The binder covers a face of the target where strands meet loops, and where greasy side chains sit among charged ones. The target is a PRC-barrel domain-containing protein from a bacterial candidate phylum. Every structure and every binding effect described here comes from computer prediction, and none has been measured.

Target sequence: MLKSITEIGNSRVIDFDDSRILGKVTNWIINPEQRKISAFLIKPTGLFKTTLAVSTMDVIEYGPKLIIVKNESALVAPQEVVHLPKLIRQRYKVLGNPVVTQANKKLGTVSELLFETIDSTIQRIYVEPNFLGALKQPDLIISADKIIQITPQKIVVQNDDYAWQPTKTTAIAAH

Starting binder sequence: NKDLERYEELKAALEGSLDALLDIIEKVIRLRAEGDKDGAREAEAEMLEKAGYFHFDAFKLKVFIEDYIARNN

Predicted complex (target, then binder):
Amino acid sequence: MLKSITEIGNSRVIDFDDSRILGKVTNWIINPEQRKISAFLIKPTGLFKTTLAVSTMDVIEYGPKLIIVKNESALVAPQEVVHLPKLIRQRYKVLGNPVVTQANKKLGTVSELLFETIDSTIQRIYVEPNFLGALKQPDLIISADKIIQITPQKIVVQNDDYAWQPTKTTAIAAH
Amino acid sequence: NKDLERYEELKAALEGSLDALLDIIEKVIRLRAEGDKDGAREAEAEMLEKAGYFHFDAFKLKVFIEDYIARNN
């Protein structure tokens, strides 16, 4: 199933065993080499709590604004997840980053990211044109297989004729 | 019967989260019909949150069903 990263940014974490809200997602950590979401950063329920992490390997179910883990032990200090402190320092956020082609043509900024819940792989990015006068243009949808490189500063995609896609009734035929 | 007691627990929780979800859906529809776009957007955020709680309760029931079938094969 595909899941929106912007929805996840407002998700609660619930444990399966005790049916308790454990906290709220505050951030997500991307591994650019694997093209995956590696972990979520969680603000635990309560005052004066330090940020914890949940590896995507410990998520048992995703729902609407919801992440389910088995129990509280899924929430750990970030340094307890292999490689996570390095990935955090590298700041591969993707959302809000510029998107350029290999020929250095600017396409816009990442407005949304979809990932596969089964393996946490990035599947699509949505690119909002940031051009003046592009007031009504819909987002570009770019498949992850067209991504050449993810860097902390930008996303590089294949040279292609990325045409503006109007809001026509093509989606109706896909139902 | 332990299985029946567990089922009744799961049923009650699911009925509660479903009722809360149905109530917020109706609220969103009424707010949009009244032209209150800001109220509707706020209520839509709550609607997604309650859909999450409903999903959680449905997931617990699904796991119970799978475990029950496995134990009885």
């Amino acid at each position: 199933m595909l899941k929106s990263i912007t929805e996840i940014g407002n998700s609660r974490v619930i444990d399966f065993d005790d049916s308790r809200i454990l906290g709220k997602v505050t951030n997500w950590i991307i591994n650019p080499e694997q093209r995956k979401i590696s972990a979520f950063l969680i603000k635990p329920t309560g005052l004066f709590k330090t940020t914890l992490a949940v590896s995507t390997m410990d998520v048992i179910e995703y729902g609407p604004k919801l992440i389910i883990v088995k129990n509280e032990s899924a929430l750990v200090a970030p340094q307890e997840v292999v490689h996570l402190p390095k990935l955090i320092r590298q700041r591969y956020k993707v959302l809000g980053n510029p998107v350029v082609t290999q020929a250095n043509k600017k396409l816009g900024t990442v407005s949304e990211l979809l990932f596969e819940t089964i393996d946490s792989t990035i599947q699509r990015i949505y690119v909002e044109p940031n051009f003046l006068g592009a007031l009504k243009q819909p987002d570009l949808i770019i498949s992850a297989d067209k991504i050449i490189q993810i860097t902390p500063q930008k996303i590089v995609v294949q040279n292609d004729d990325y045409a503006w896609q109007p809001t026509k009734t093509t989606a109706i035929a896909a139902h | 019967n332990k299985d029946l007691e567990r089922y009744e627990e799961l049923k009650a929780a699911l009925e509660g989260s479903l009722d809360a979800l149905l109530d917020i859906i109706e609220k969103v529809i009424r707010l949009r019909a009244e032209g209150d776009k800001d109220g509707a957007r706020e209520a839509e955020a709550e609607m997604l949150e309650k859909a999450g709680y409903f999903h959680f309760d449905a997931f617990k029931l699904k796991v119970f069903i799978e475990d029950y079938i496995a134990r009885n094969n």

On the target, Ile14, Ile21, Leu66 and Ile68 offer greasy surface on the strands, and Phe16 adds an aromatic ring from a loop. Arg12, Lys24 and Lys65 carry positive charge, while Glu61 is negative. The starting binder meets this face with its second helix. There, the binder's Tyr53, Phe56, Phe59 and Val63 make greasy contacts, His55 reaches the stretch around the target's Glu61, Lys60 hydrogen-bonds to Ser19, and Glu49 forms a salt bridge with Arg12. This design is the first reference.

The opening round alters three aromatic residues of helix 2 together. What do p.Tyr53Trp, p.Phe56Asn and p.Phe59Tyr do to the starting design?

Result: the trio is a much poorer predicted binder, and the reference stays. Before the changes, Tyr53 touches the target's Ile14, Phe56 lies against Ile14, Phe16, Ser19 and Ile68, and Phe59 meets Phe16, Ile60, Glu61 and Ile68. Afterwards the model settles on no reliable arrangement, so no new contacts can be read. Polar Asn is probably a poor match for the greasy surface at 56, but the three effects cannot be separated.

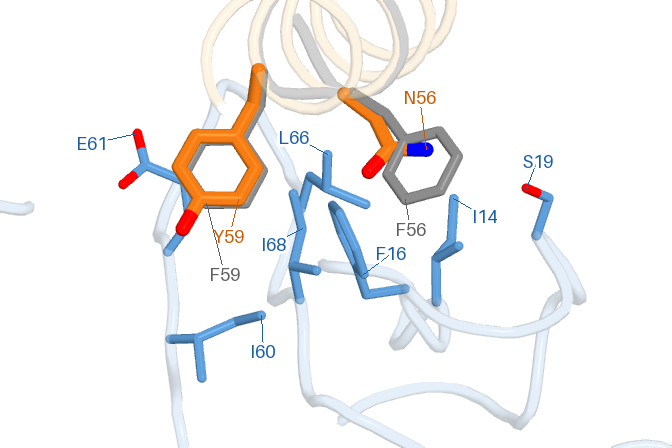
The changes p.Phe56Asn and p.Phe59Tyr near the target's Ile14, Phe16, Ile60, Glu61 and Ile68 (blue), with old side chains in gray and new ones in orange, laid onto the earlier pose. Here and below, any dashes link polar atoms that lie close in one sampled model; the text counts only contacts that most of the models share.

Next comes a single position near the end of the same helix. Can an aromatic ring stand in for the lysine, as in p.Lys60Tyr?

Result: the modelled interaction gets much weaker, so Lys60 remains. In the reference, this lysine lies against the target's Phe16 and hydrogen-bonds to Ser19. With Tyr, the prediction gives no dependable pose. The swap removes a positive charge, which may matter, though the contacts cannot confirm it.

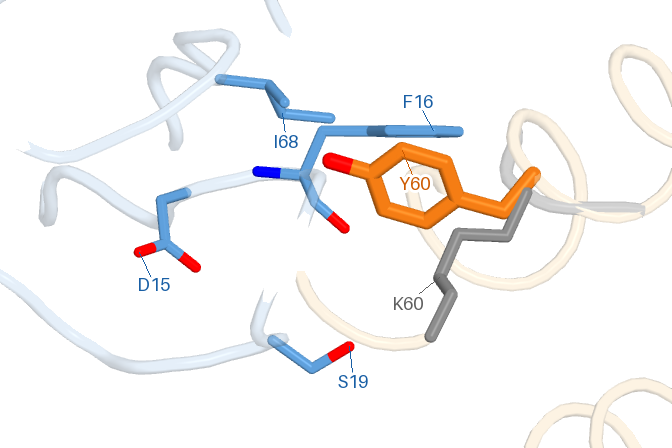
The change p.Lys60Tyr, laid onto the earlier pose, near the target's Asp15, Phe16, Ser19 and Ile68.

One helical turn further on, Val63 touches the target's loop. Does a longer greasy side chain, p.Val63Leu, serve better there?

Result: it is a poorer predicted binder, and the valine is kept. Both the old and the new side chain touch the target's Phe16, so the listed contacts do not explain the drop. The extra bulk of Leu may simply fit less well.

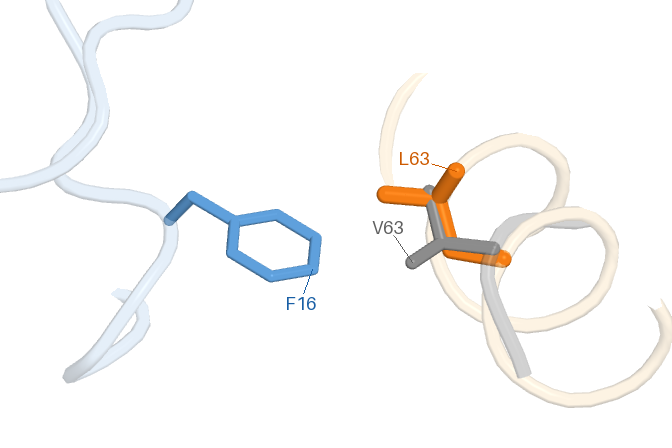
The change p.Val63Leu beside the target's Phe16.

The following round turns to the residue facing the target's Glu61. What if the histidine becomes a tyrosine, p.His55Tyr?

Result: this is a better predicted binder, and it becomes the new reference. His55 hydrogen-bonds to Glu61 and to the backbone of Tyr62, and touches Glu61, Gly63 and Pro64. Tyr55 keeps the bond to Glu61, gives up the one to the backbone, and spreads its contacts to Tyr62 and Leu66 as well. Elsewhere, the binder's Tyr53 gains contact with Arg12 while Leu48 loses Lys65. The larger aromatic ring likely pays by covering more of the surface.

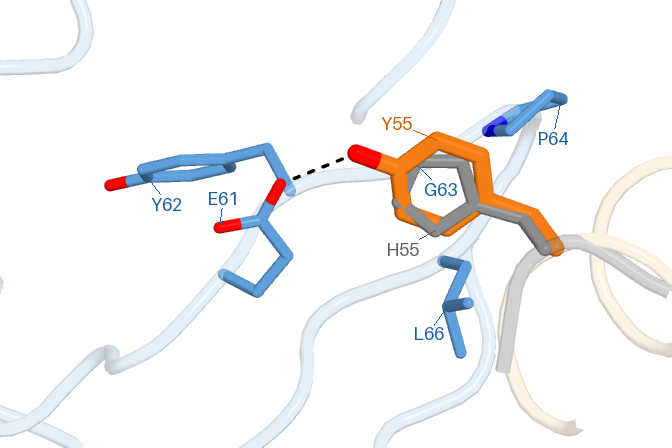
The change p.His55Tyr near the target's Glu61, Tyr62, Gly63, Pro64 and Leu66.

With Tyr55 in place, three more changes arrive together on helix 2. What happens with p.Ala45Glu, p.Leu48Glu and p.Phe56Leu?

Result: the modelled interaction gets stronger, and all three changes are carried forward. Ala45 had no steady contact, whereas Glu45 forms salt bridges with the target's Arg12 and Lys24. Leu48 only grazed Pro64 and Lys65, whereas Glu48 pairs with Arg12 and Lys65. Leu56 keeps Ile14, Phe16, Ser19 and Ile68 but drops Asp15. There are costs: Glu49 trades its salt bridge with Arg12 for contact with Ile21, Ala51 leaves Pro64, and Tyr53 loses a hydrogen bond to Arg12. Tyr55, meanwhile, reaches Ile68. Opposite charges plausibly help at 45 and 48, but the gain belongs to the set.

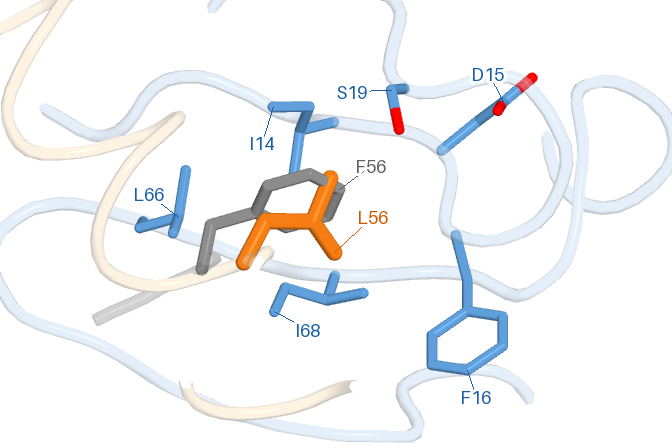
The change p.Phe56Leu near the target's Ile14, Asp15, Phe16, Ser19, Leu66 and Ile68.

The next position is a glycine in the middle of the contacting helix. What does one added methyl group do, in p.Gly52Ala?

Result: it makes a better predicted binder, and Ala52 joins the reference. The glycine makes only fleeting contact with the target's Ile14 and Leu66, while the alanine rests against Leu66. A small greasy side chain next to a greasy neighbor is a reasonable explanation. Alanine also tends to favor helices more than glycine does, so part of the gain could come from the binder itself.

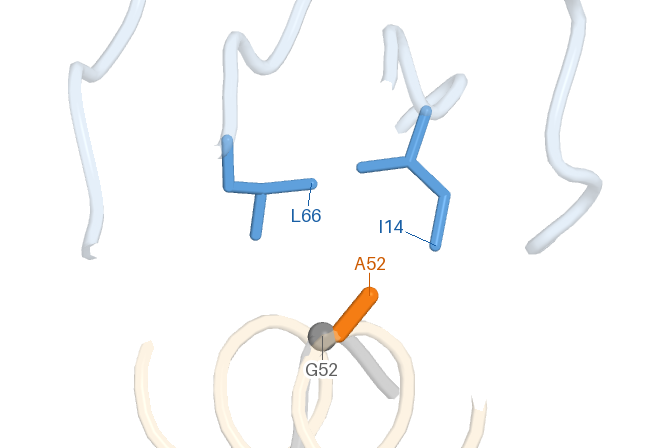
The change p.Gly52Ala near the target's Ile14 and Leu66.

Now Phe59 is tested alone. Does the interface accept an acid in its place, p.Phe59Asp?

Result: the modelled interaction gets much weaker, and Phe59 stays. The phenylalanine touches the target's Phe16, Glu61 and Ile68. The aspartate loses those contacts and puts a negative charge close to Glu61, which is also negative. Lost greasy contact and repulsion between like charges both probably contribute.

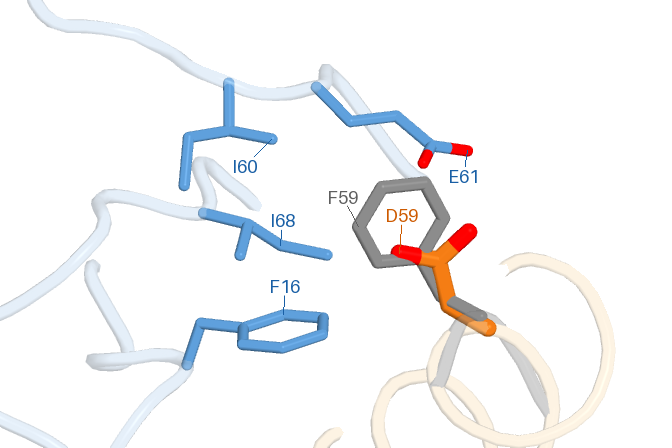
The change p.Phe59Asp near the target's Phe16, Ile60, Glu61 and Ile68.

Tyr53 differs from phenylalanine by a single hydroxyl group. Is that group needed, or will p.Tyr53Phe do?

Result: there is no clear difference in predicted binding, and the reference keeps Tyr53. Both side chains lie against the target's Ile14 and Ile21, and Phe59 picks up a contact with Ile60 in the variant. The hydroxyl seems to add little here, which fits a spot where the neighbors are greasy.

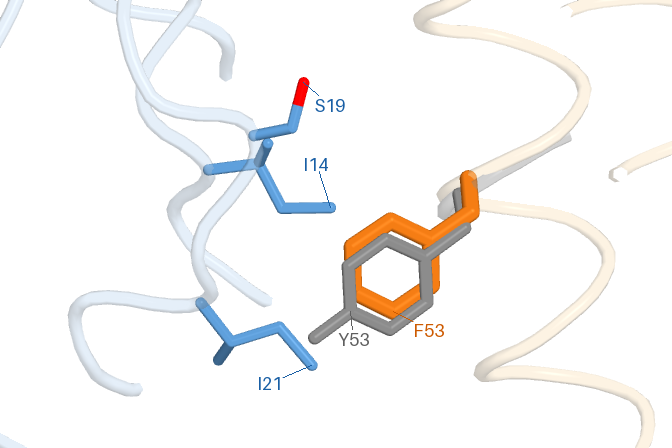
The change p.Tyr53Phe near the target's Ile14, Ser19 and Ile21.

Attention moves to helix 1, away from the contacting helix. Does a new negative charge there, p.Gly16Asp, make itself felt?

Result: the prediction barely moves, and Gly16 is retained. Neither the glycine nor the aspartate has a steady contact with the target, so a flat outcome is unsurprising.

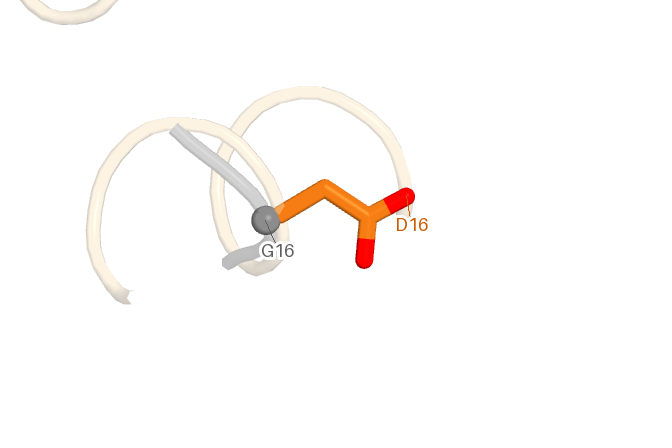
The change p.Gly16Asp on helix 1, with no target residue close enough to be drawn.

Another trio follows on helix 2. How does the reference respond to p.Glu48Tyr, p.Tyr53Arg and p.Leu56Gln?

Result: it becomes a much poorer predicted binder, and none of the three is kept. In the reference, Glu48 pairs with the target's Arg12 and Lys65, Tyr53 covers Ile14 and Ile21, and Leu56 meets Ile14, Phe16, Ser19 and Ile68. The variant has no trustworthy pose to compare. The set removes an acid facing positive charges and places polar groups opposite greasy ones, a likely poor trade, but the blame cannot be divided.

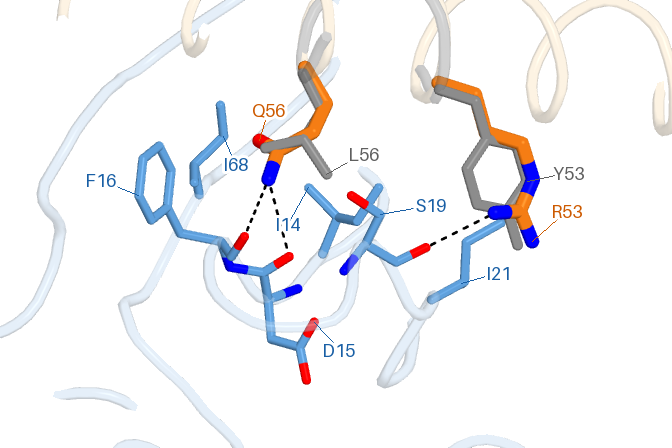
The changes p.Tyr53Arg and p.Leu56Gln near the target's Ile14, Asp15, Phe16, Ser19, Ile21 and Ile68.

Milder substitutions come next. Are p.Glu48Gln, p.Ala52Val and p.Leu56Ile gentle enough to be accepted together?

Result: they are not, as the modelled interaction gets much weaker and the reference is unchanged. Gln48 merely brushes the target's Arg12, where Glu48 had salt bridges to Arg12 and Lys65. Val52 keeps Leu66 and adds Ile21, while Ile56 loses Ser19. The unchanged Glu45 also loses its salt bridges to Arg12 and Lys24. Losing this charge pairing may account for much of the fall, though the changes are not tested separately.

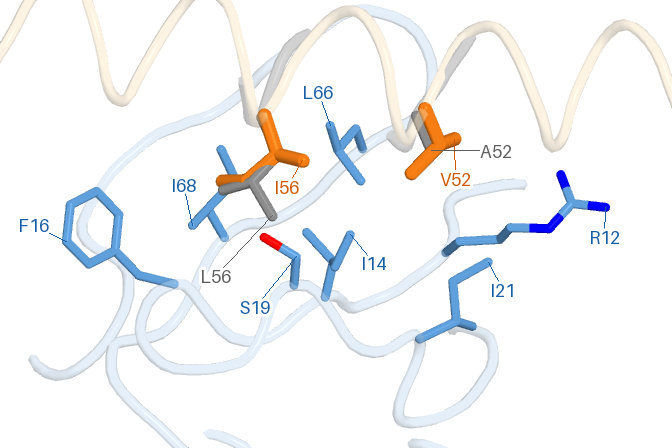
The changes p.Ala52Val and p.Leu56Ile near the target's Arg12, Ile14, Phe16, Ser19, Ile21, Leu66 and Ile68.

Position 56 now gets a round to itself. Can it hold a charged side chain, p.Leu56Glu?

Result: predicted binding drops sharply, so Leu56 stays. The leucine sits against the target's Ile14, Phe16, Ser19 and Ile68, and the glutamate leaves the model without a convincing pose. A negative charge is probably costly beside so much greasy surface.

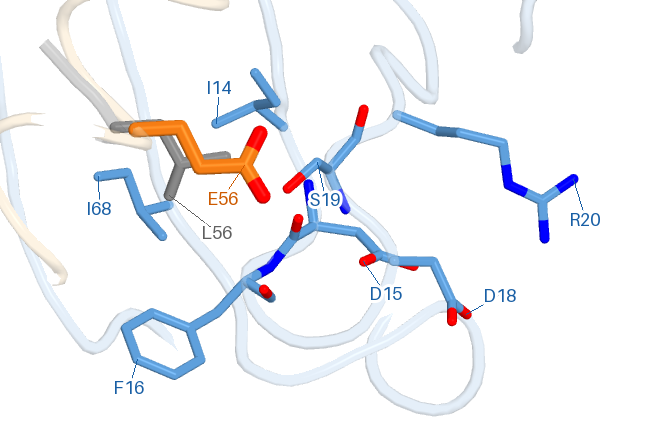
The change p.Leu56Glu, laid onto the earlier pose, near the target's Ile14, Asp15, Phe16, Asp18, Ser19, Arg20 and Ile68.

Back at position 53, a smaller and more polar ring is tried. Does p.Tyr53His hold its ground?

Result: it does, with predicted binding about level with the reference, which keeps Tyr53. Histidine touches the target's Ile14 and Ile21, just as tyrosine does. A flat ring of either kind seems sufficient to cover these two residues.

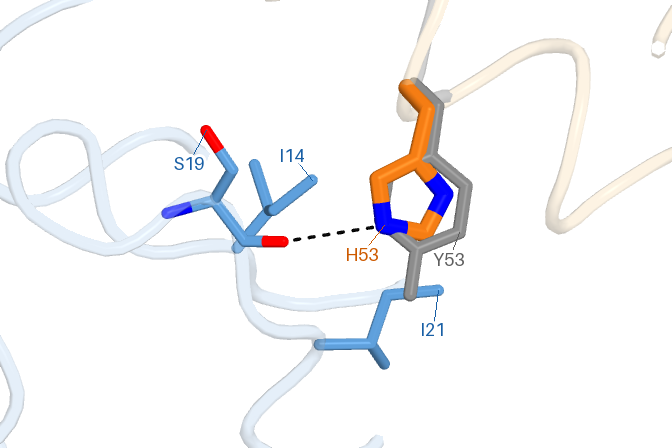
The change p.Tyr53His near the target's Ile14, Ser19 and Ile21.

The lysine at 60 is revisited, now in the improved reference. Does p.Lys60Tyr fare differently in this setting?

Result: it is still a poorer predicted binder, though by a smaller margin than before, and Lys60 remains. This time the pose holds. Both side chains touch the target's Phe16 and hydrogen-bond to its backbone and to Ser19. The contacts therefore do not explain the loss, although the missing positive charge is one possible cause.

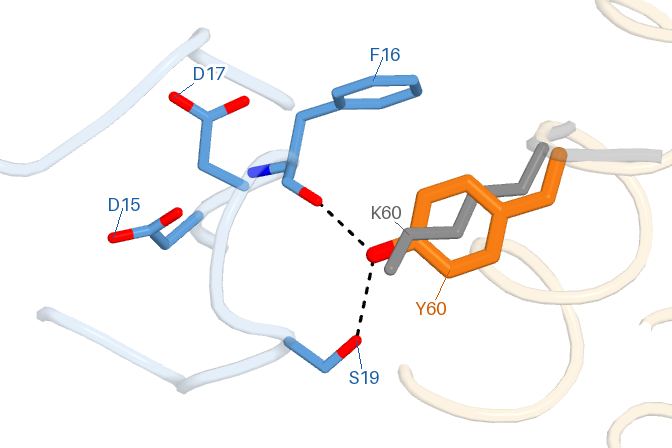
The change p.Lys60Tyr in the later reference, near the target's Asp15, Phe16, Asp17 and Ser19.

A further combination touches three separate points on the helix. What do p.Glu45Gln, p.Tyr53Phe and p.Lys60Ala do together?

Result: the modelled interaction gets weaker, and the reference stands. Gln45 only skims the target's Arg12, where Glu45 had salt bridges to Arg12 and Lys24. Ala60 still touches Phe16 but loses the hydrogen bonds to the Phe16 backbone and Ser19. Phe53 keeps Ile14 and Ile21, and made no clear difference alone, so the loss more likely comes from 45, 60 or both.

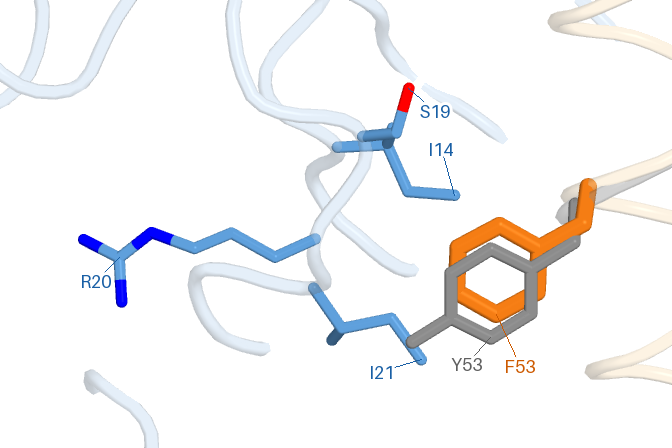
The change p.Tyr53Phe, made alongside two others, near the target's Ile14, Ser19, Arg20 and Ile21.

Methionine is about as long as lysine but carries no charge. Is length alone enough at this position, as p.Lys60Met would test?

Result: apparently not, since the variant is a poorer predicted binder and Lys60 is kept. Met60 still lies against the target's Phe16, but the hydrogen bonds to the Phe16 backbone and to Ser19 are gone. Losing the charged, hydrogen-bonding end likely explains the decline.

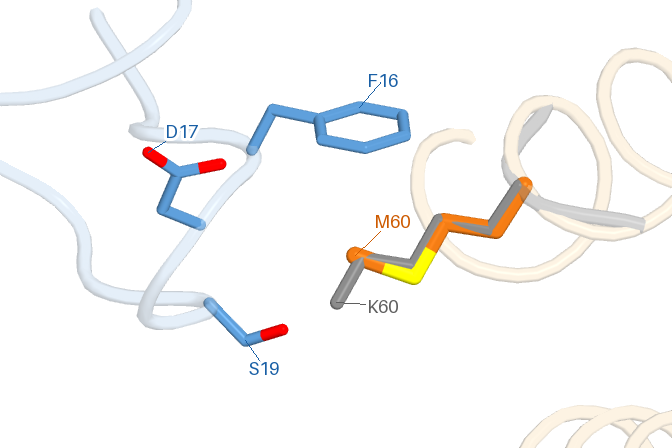
The change p.Lys60Met near the target's Phe16, Asp17 and Ser19.

Tyr55 is now challenged by a small polar residue. Can p.Tyr55Asn cover the same ground?

Result: the modelled interaction gets weaker, and Tyr55 stays. Tyrosine hydrogen-bonds to the target's Glu61 and touches Glu61, Gly63, Pro64, Leu66 and Ile68. Asparagine retains only Pro64, and the neighboring Ala52 loses Leu66. The side chain is probably too small to replace the ring.

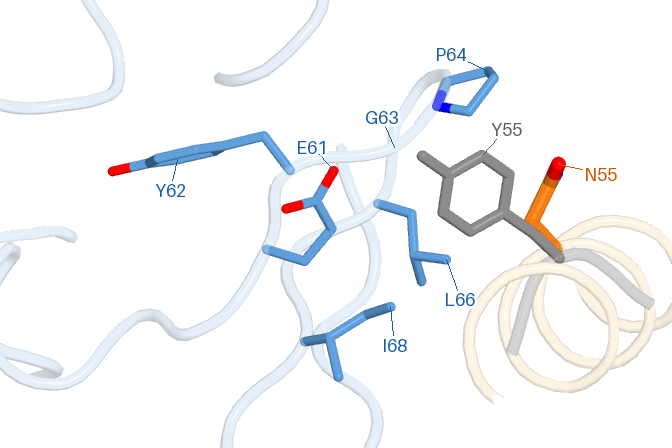
The change p.Tyr55Asn near the target's Glu61, Tyr62, Gly63, Pro64, Leu66 and Ile68.

One more set combines positions 45, 56 and 63. How do p.Glu45Tyr, p.Leu56Val and p.Val63Leu behave together?

Result: they give a poorer predicted binder, and the reference is unchanged. Tyr45 has only loose contact with the target's Arg12 and Lys24, in place of two salt bridges. Val56 keeps Ile14 and Ile68 but loses Phe16 and Ser19, while Leu63 touches Phe16 more firmly than Val63 did. That firmer contact does not rescue the set. Lost charge pairing and a shorter side chain at 56 may both weigh on it.

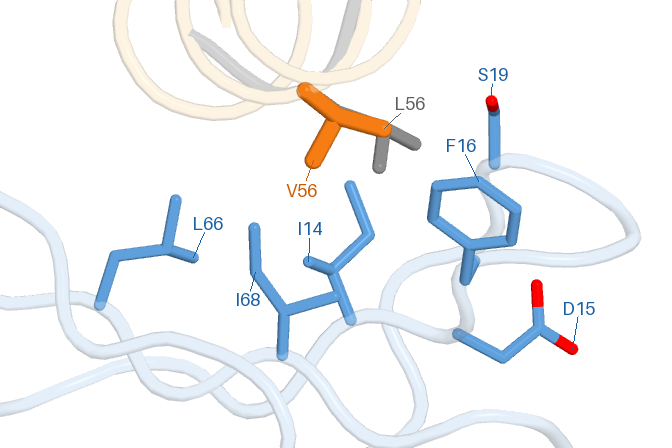
The change p.Leu56Val near the target's Ile14, Asp15, Phe16, Ser19, Leu66 and Ile68.

The best design overall is therefore the reference carrying p.His55Tyr, p.Ala45Glu, p.Leu48Glu, p.Phe56Leu and p.Gly52Ala. It is a far better predicted binder than the starting design, and its modelled interface is confident.

Final binder sequence: NKDLERYEELKAALEGSLDALLDIIEKVIRLRAEGDKDGAREAEEEMEEKAAYFYLDAFKLKVFIEDYIARNN

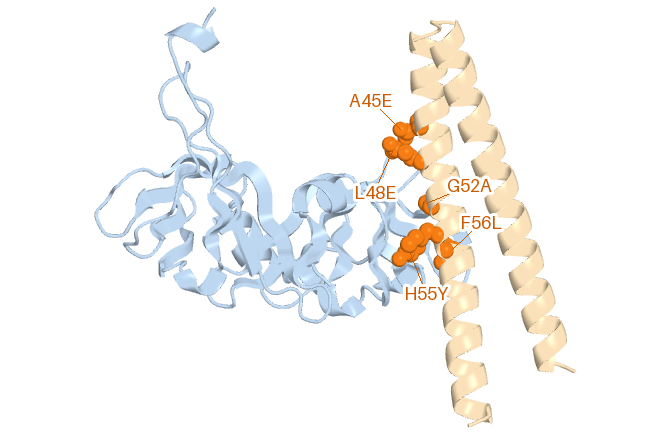
The whole final complex, with the target in pale blue, the binder in pale orange, and the side chains that differ from the start shown as orange spheres.

What this target wants, as far as the predictions go, is one helix with a greasy center and charges placed to match. At the center, position 56 favors leucine against the target's Ile14, Phe16 and Ile68. Glutamate alone is heavily penalized there, while Asn, Gln, Ile and Val appear only in losing sets. Position 59 favors phenylalanine and should not carry an acid near Glu61. Position 55 favors tyrosine, which outperforms both histidine and asparagine. Position 53 accepts Tyr, Phe or His against Ile14 and Ile21. Position 52 prefers alanine to glycine.

Around that center, acids at 45 and 48 suit the target's Arg12, Lys24 and Lys65, although their benefit is never isolated from other changes. Position 60 favors lysine: Tyr and Met each do worse alone, and Ala does worse in a set. Valine is the safer choice at 63. The predictions advise against charged or polar groups facing the greasy strands, and against giving up the acids that face the target's positive charges.